# Side-chain swaps in a minibinder against a bacterial AAA+ ATPase domain-containing protein

The target was a bacterial AAA+ ATPase domain-containing protein.

Target sequence: MPDVQRKIVIVSGAPGAGKTTLAVPLAQRLGFPLFSKDFIKETLTDVFGDGGGDLAASRRIGGASMELIWSLASRAPHAVLEANFRPHSDYERNKLTGLGASIIEVHCDCGPAETARRFRKRAAASEHHAAHPLKELPPEMLAEYDCPMGLGAIIEVDTRTPVDLDRVVADVRRLLL

Starting binder sequence: MTSQELFLKGLKEFAPNFGDKEKALVDLLVSAFYKTEKDPERRELIKETGKEVQEIYEEVAKQ

Structure prediction before any mutation:
């Protein structure tokens, strides 16, 4: 039997819910590596091109980015994973449970109206990366983010107000014991 | 630290745990990071990470 349980922290929530702003400093404070889908996807898009804004091309690179994360995370004793984990996707739920790790979920939420607003604002920004061609979050996609993944202990983070990072870190550390 | 730095940290730390599939994926990722990075200091960090990871693979292979 392995003597040490692998420990995976996921940072979850809808696109636009404030995940990346939290995930980077959280990983740094924990001393964990960060496997972020958007970072990998943007890098791969820079190498392979954006397909002229084609959504299917964006989804293919996004899928490849997630497959890279699953493979690396399967070998990691600990990590923070940050992605737009879909709560009702059997595929993603099975990939997470298949890691064989103790999962802690830091779930970012700002409500559907604020999520939609933030997504449109980011998509319109001049620094917005070509890897992300959607101009607004489709309402049916937003509706899928009605709950956390729920595959382990959950820390709910309300990102409508400034996040108390010290408290989130303390809560995660307590759950890692 | 940046997302890239946190990622590279993990590649070095977990290199002893990678099988052939992960080694190939890491090689592709490090190459992609290097190809797309413009900051000379960050390019050097990526290059050194790739070198260190390969040295770890070689050391593990001697066991």
């Amino acid at each position: 039997m392995p003597d040490v349980q692998r420990k995976i922290v996921i940072v979850s929530g809808a696109p636009g819910a404030g995940k990346t702003t939290l995930a980077v400093p959280l990983a740094q404070r924990l001393g964990f590596p960060l496997f972020s889908k958007d970072f990998i996807k943007e890098t791969l898009t820079d190498v392979f091109g954006d397909g002229g804004g084609d959504l299917a091309a964006s989804r293919r690179i996004g899928g490849a980015s997630m497959e890279l994360i699953w493979s690396l995370a399967s070998r990691a004793p600990h990590a923070v994973l940050e992605a737009n984990f879909r709560p009702h996707s059997d595929y993603e739920r099975n990939k997470l449970t298949g890691l064989g790790a103790s999962i802690i979920e830091v779930h970012c939420d700002c409500g559907p109206a604020e999520t939609a607003r933030r997504f449109r604002k980011r998509a319109a920004a001049s620094e917005h990366h070509a890897a992300h061609p959607l101009k607004e979050l489709p309402p049916e996609m937003l509706a899928e983010y009605d709950c956390p993944m729920g595959l382990g202990a959950i820390i709910e983070v309300d990102t409508r107000t400034p996040v108390d990072l010290d408290r989130v870190v303390a809560d995660v550390r307590r759950l890692l014991l | 630290m940046t997302s890239q730095e946190l990622f590279l940290k993990g590649l070095k730390e977990f290199a002893p745990n990678f099988g052939d599939k992960e080694k190939a994926l890491v090689d592709l990722l490090v190459s992609a990071f290097y190809k797309t990075e413009k900051d000379p200091e960050r390019r050097e960090l990526i290059k050194e990470t790739g070198k260190e990871v390969q040295e770890i693979y070689e050391e593990v292979a001697k066991q």

All structures and all shifts in binding described here came from prediction, and none was measured.

## p.Phe7Leu

Introducing p.Phe7Leu gave an improvement in predicted binding over the starting design, which served as the first reference. In the binder's first helix, Phe7 had rested against the target's Phe35, Phe39, Ile40 and Leu72, whereas Leu7 met only Phe35 and Ile40. The contacts alone did not explain the gain, though a smaller hydrophobic side chain may have fitted this nonpolar patch more comfortably. This variant became the reference.

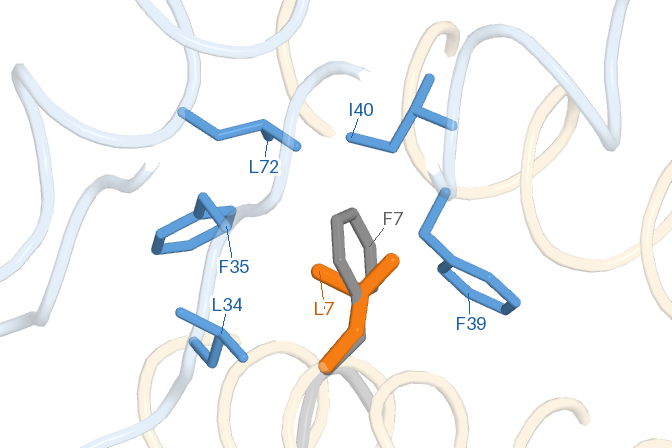
The p.Phe7Leu swap, with the old side chain in gray, the new one in orange, and target residues including Phe35, Phe39, Ile40 and Leu72 in blue. Dashes in these pictures mark polar contacts in a single prediction; the text counts only contacts that most of the models share.

## p.Phe14Glu

With p.Phe14Glu in place, the target was predicted to be engaged far worse than by the reference. Phe14, in the binder's first helix, had lain against the target's Pro33, Ala76, Pro77 and His78. The variant could not be placed reliably, so its contacts were unknown. A carboxylate is costly to remove from water and probably made a poor substitute for the nonpolar ring. Phe14 was retained.

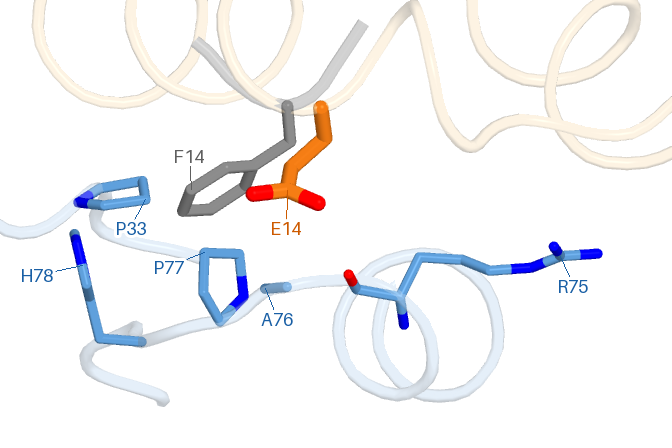
The site of p.Phe14Glu, with target residues Pro33, Ala76, Pro77 and His78.

## p.Met1Leu

The computed consequence of p.Met1Leu was preserved binding, about level with the reference. At the binder's amino terminus, methionine and leucine each touched the target's Gln28 and hydrogen-bonded to it through the backbone. Such a bond needs no particular side chain, which plausibly explained the tolerance. The swap was not carried forward.

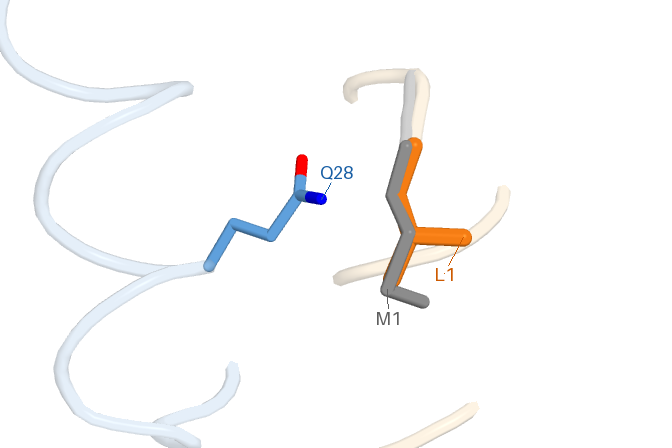
The p.Met1Leu swap beside the target's Gln28.

## p.Lys9Asn

Modelled binding of the target after p.Lys9Asn remained comparable to that of the reference. Lys9 had reached from the binder's first helix to hydrogen-bond with the backbone of the target's Gly31, while the shorter asparagine made no lasting contact. The bond apparently contributed little, as is common where water competes for polar groups. The reference kept Lys9.

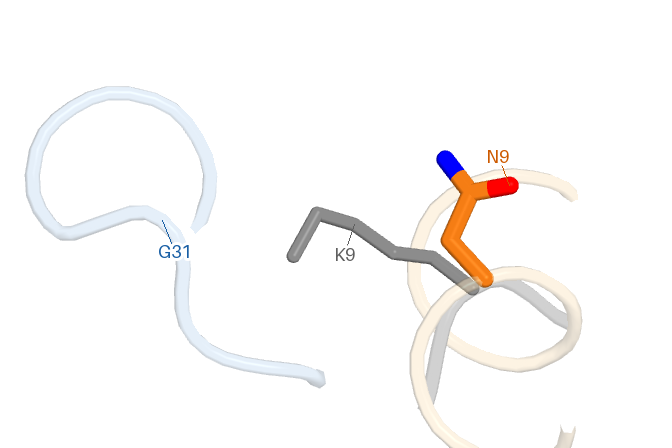
The p.Lys9Asn swap and the target's Gly31.

## p.Ser3Phe

Introducing p.Ser3Phe brought a steep decline in predicted binding. Ser3, near the start of the binder's first helix, had sat against the target's Phe39. No trustworthy arrangement of the complex emerged with phenylalanine there. One possible reading was that a space suited to serine could not take a ring, even with an aromatic neighbor on the target. The swap was dropped.

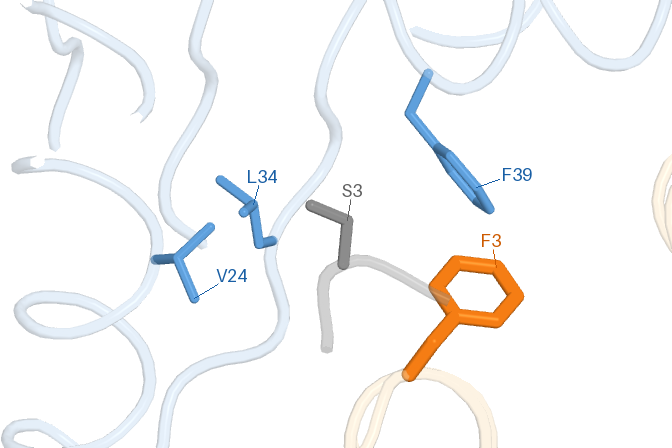
The p.Ser3Phe variant laid onto the reference pose, with target residues Val24, Leu34 and Phe39.

## p.Ser3Trp

With p.Ser3Trp in place, modelled engagement of the target was much poorer than with the reference. The binder's small serine beside the target's Phe39 gave way to a still larger ring system, and again the binder's placement was uncertain. The two aromatic swaps together suggested limited room at this position. Ser3 stayed.

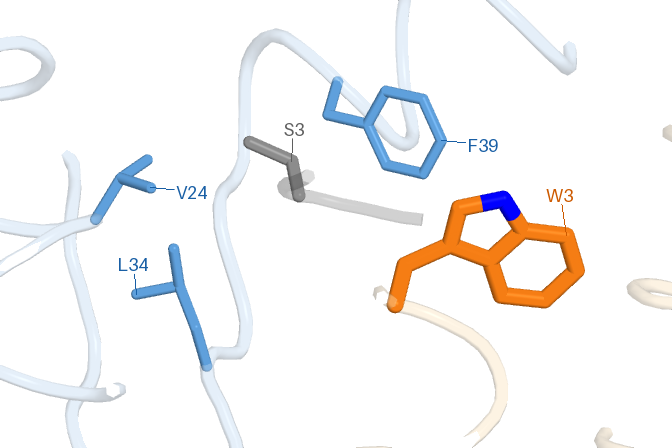
The p.Ser3Trp variant superimposed on the reference pose, near target residues Val24, Leu34 and Phe39.

## p.Glu13Pro

The predicted consequence of p.Glu13Pro was greatly weakened binding. The binder's Glu13 had hydrogen-bonded to the target's His78, but Pro13 held no consistent contact. A new contact between the binder's Leu11 and the target's Phe35 did not compensate. Proline lacks the backbone amide hydrogen on which a helix relies, so distortion of the first helix may have mattered more than the lost bond. The reference was unchanged.

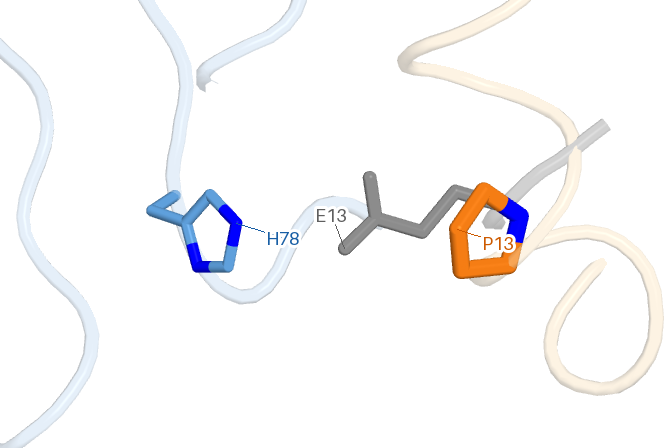
The p.Glu13Pro swap with the target's His78.

## p.Phe18Val

Computed binding after p.Phe18Val deteriorated sharply. From the loop between the binder's first two helices, Phe18 had pressed against the target's Leu72 and Arg75, and valine reached only Arg75. Nearby hydrogen bonds also disappeared, from the binder's Asn17 to the backbone of the target's Arg75 and from the binder's Glu22 to the target's Ser71. The ring therefore seemed both to cover Leu72 and to hold its neighbors in position. The variant was set aside.

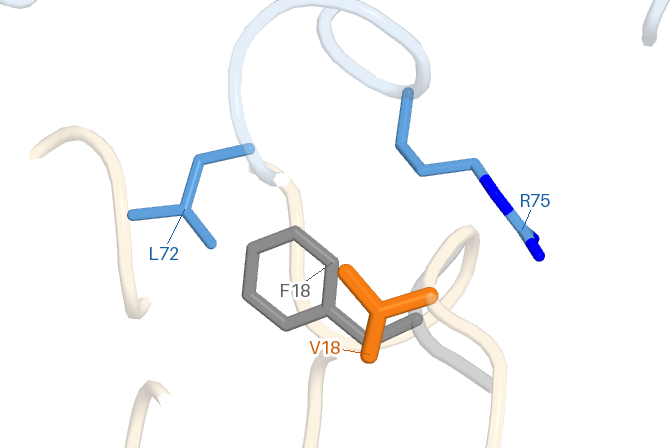
The p.Phe18Val swap opposite target residues Leu72 and Arg75.

## p.Phe18Met

Introducing p.Phe18Met produced a decline in predicted binding against the reference, though a milder one than valine had caused. Like phenylalanine, methionine reached both Leu72 and Arg75 on the target, yet the binder's Asn17 still lost its bond to the Arg75 backbone. A long, flexible side chain appeared to supply the ring's reach without all of its support for the loop. Phe18 was kept.

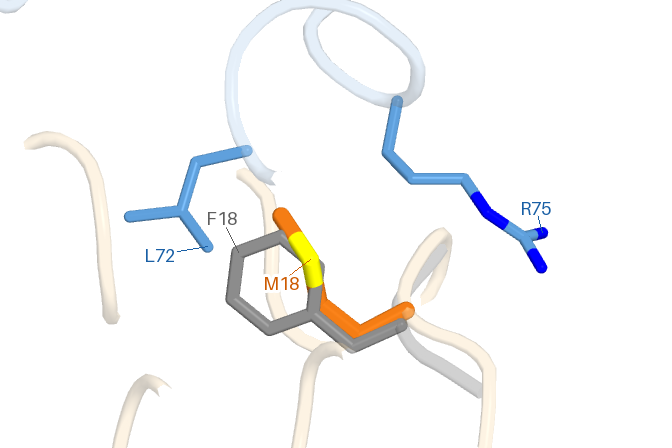
The p.Phe18Met swap beside target residues Leu72 and Arg75.

## p.Thr36His

With p.Thr36His in place, the target was expected to be engaged worse than by the reference. Thr36, in the binder's second helix, had touched the target's Asp46. Histidine kept that contact, hydrogen-bonded to the Asp46 backbone and also reached the target's Val47. These added contacts did not account for the decline, and they showed that a more extensive interface need not be favored. The swap was not adopted.

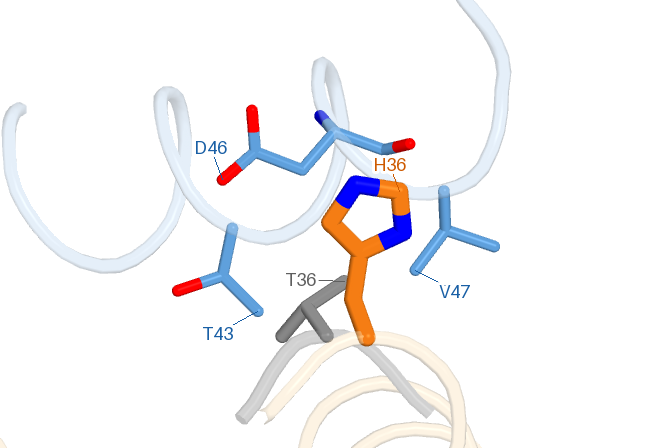
The p.Thr36His swap with target residues Thr43, Asp46 and Val47.

## p.Leu6Glu

The modelled consequence of p.Leu6Glu was much weaker binding. Leu6, in the binder's first helix, had nestled among the target's Val24, Ala27, Gln28 and Leu34. Glutamate kept only the polar Gln28 and lost every nonpolar partner, which suggested that this patch called for a hydrophobic side chain. Leu6 remained in the reference.

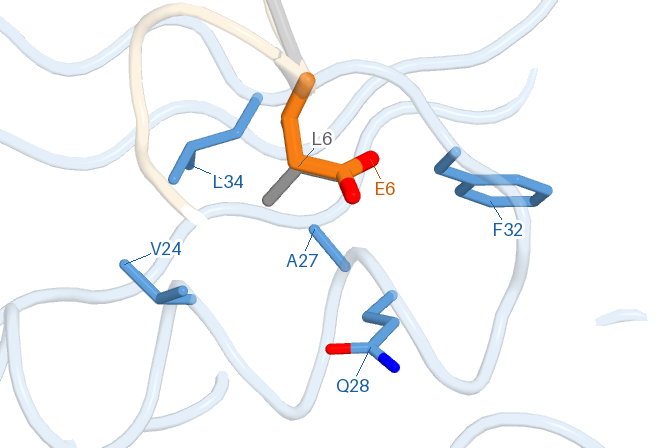
The p.Leu6Glu swap among target residues Val24, Ala27, Gln28 and Leu34.

## p.Leu29Arg

Predicted binding after p.Leu29Arg deteriorated severely. Leu29, in the binder's second helix, had leaned on the target's Leu68, while the arginine variant had no dependable position on the target. The likely difficulty was a long, charged side chain forced into a contact formerly made between two leucines. The swap was discarded.

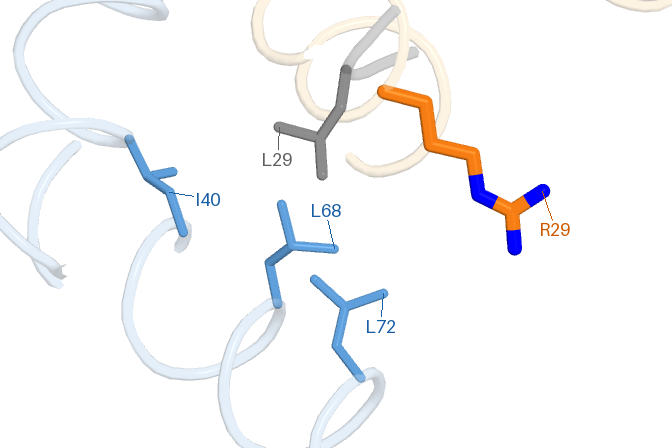
The site of p.Leu29Arg, with target residues Ile40, Leu68 and Leu72.

## p.Leu7Gln and p.Phe18Glu

Introducing p.Leu7Gln and p.Phe18Glu together led to a large decline in computed binding. The binder's Leu7 had met the target's Phe35 and Ile40, but Gln7 lay against Leu34 and Phe39 and hydrogen-bonded to the backbone of Ser36. The binder's Glu18 found no stable partner, giving up the target's Leu72 and Arg75.

The whole binder also shifted. Its Ser3 moved from the target's Phe39 to Val24, and its Glu22 and Leu28 picked up the target's Leu68 and Val47, respectively. Its Met1 no longer rested on the target's Gln28, nor its Leu6 on Val24. Replacing hydrophobic anchors with polar groups probably unseated the binder, although the shares of the two swaps could not be separated. Neither was kept.

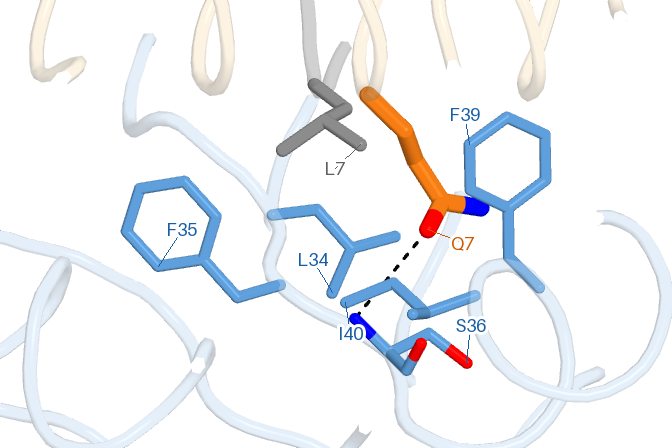
The p.Leu7Gln swap with target residues Leu34, Phe35, Ser36, Phe39 and Ile40.

## p.Phe14Ile

With p.Phe14Ile in place, the target was predicted to be engaged better than by the reference. Isoleucine kept the ring's contacts with the target's Pro33 and Ala76 but exchanged Pro77 and His78 for Phe35 and Arg75. The binder's Val26 also came against the target's Leu72. Set beside the glutamate result, this suggested that position 14 needed hydrophobic character but not necessarily a ring. The variant, carrying Leu7 and Ile14, became the reference.

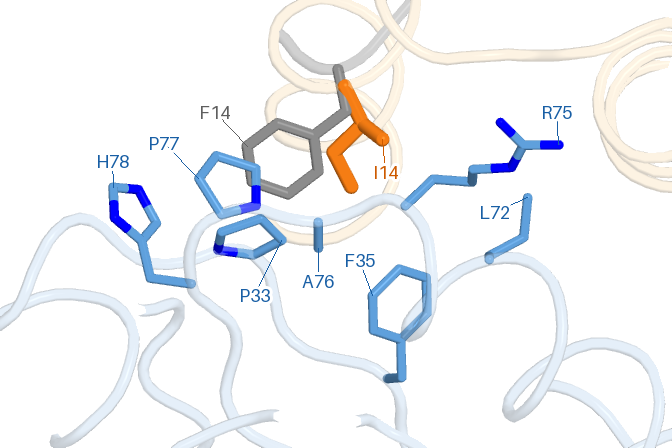
The p.Phe14Ile swap among target residues including Pro33, Phe35, Arg75 and Ala76.

## p.Leu25Phe and p.Phe33Leu

The predicted consequence of pairing p.Leu25Phe with p.Phe33Leu was strengthened binding. Both lay in the binder's second helix. Phe25 kept leucine's contact with the target's Leu68 and extended to Ser71, while Leu33 touched the target's Phe39 and Thr43 just as phenylalanine had. Elsewhere, the binder's Leu7 gained the target's Phe39, its Glu22 settled against the target's Ser71, and its Val26 left the target's Leu72.

Redistributing bulk along the helix may have let it sit more snugly, but neither swap was tried alone, so the gain belonged to the pair. Both were carried into the new reference.

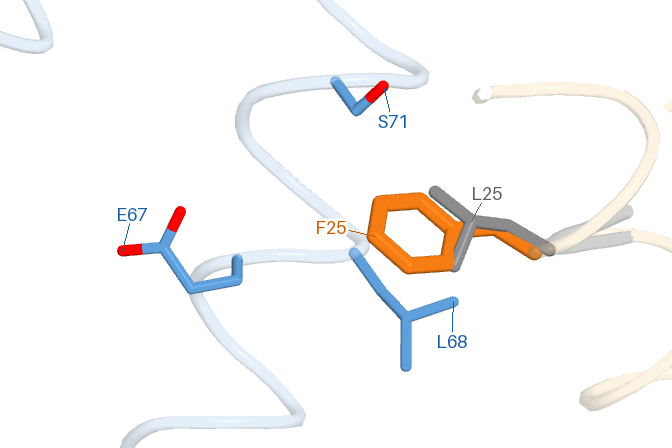
The p.Leu25Phe swap beside target residues Glu67, Leu68 and Ser71.

## p.Ile14Phe

Modelled binding after p.Ile14Phe remained comparable to that of the reference. The restored ring again lay on the target's Pro33, Ala76, Pro77 and His78, leaving Phe35 and Arg75. The binder's Leu11 and Leu29 gained contacts with the target's Leu72 and Leu68, respectively. Isoleucine's earlier advantage was thus not evident alongside Phe25 and Leu33, and may have depended on the surrounding residues. The reference kept Ile14.

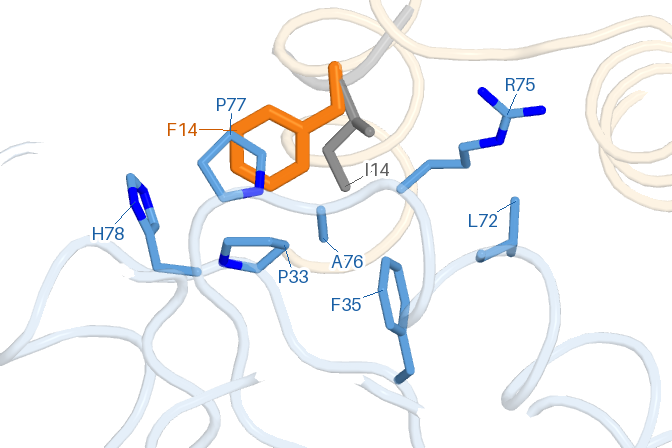
The p.Ile14Phe swap among target residues including Pro33, Ala76, Pro77 and His78.

## The design with p.Phe7Leu, p.Phe14Ile, p.Leu25Phe and p.Phe33Leu

The best design overall combined these four swaps. It was predicted to bind far better than the starting design, and its interface was modelled with confidence.

Final binder sequence: MTSQELLLKGLKEIAPNFGDKEKAFVDLLVSALYKTEKDPERRELIKETGKEVQEIYEEVAKQ

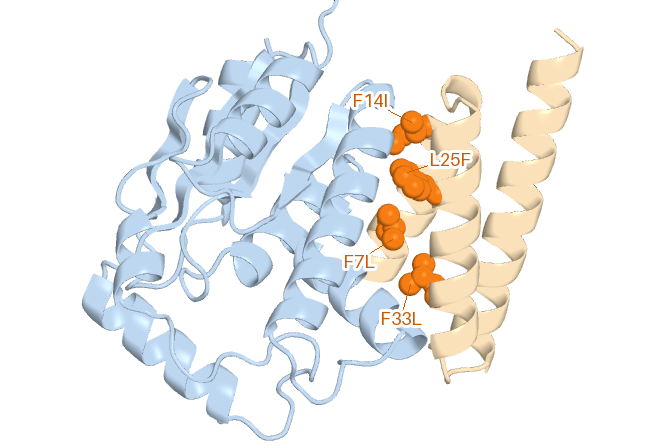
The whole final complex, with the target in pale blue, the binder in pale orange and the side chains that differ from the start as orange spheres.

## What the predictions favored

The predictions favored hydrophobic side chains of suitable size across the binder's first two helices and the loop joining them. In the first helix, Leu6 covered the target patch around Val24, Ala27 and Leu34, and Leu7 met the target's Phe35 and Phe39. Position 14 accepted isoleucine or phenylalanine against the target's Pro33 and Ala76. In the loop, phenylalanine at position 18 was preferred to methionine or valine against the target's Leu72 and Arg75. It was flanked by hydrogen bonds from the binder's Asn17 and Glu22, and by a salt bridge from Glu22 to Arg75. In the second helix, Phe25 and Leu33 were favored as a pair, with Leu29 between them resting on the target's Ile40 in the final design.

The predictions argued against the charged residues tried at binder positions 6, 14 and 29, and against making positions 7 and 18 polar together. They also disfavored large rings in place of the small Ser3, proline at position 13 and histidine at position 36. Positions 1 and 9 tolerated their swaps without benefit. Overall, predicted binding seemed to depend more on how well the nonpolar side chains fitted than on how many target residues they touched.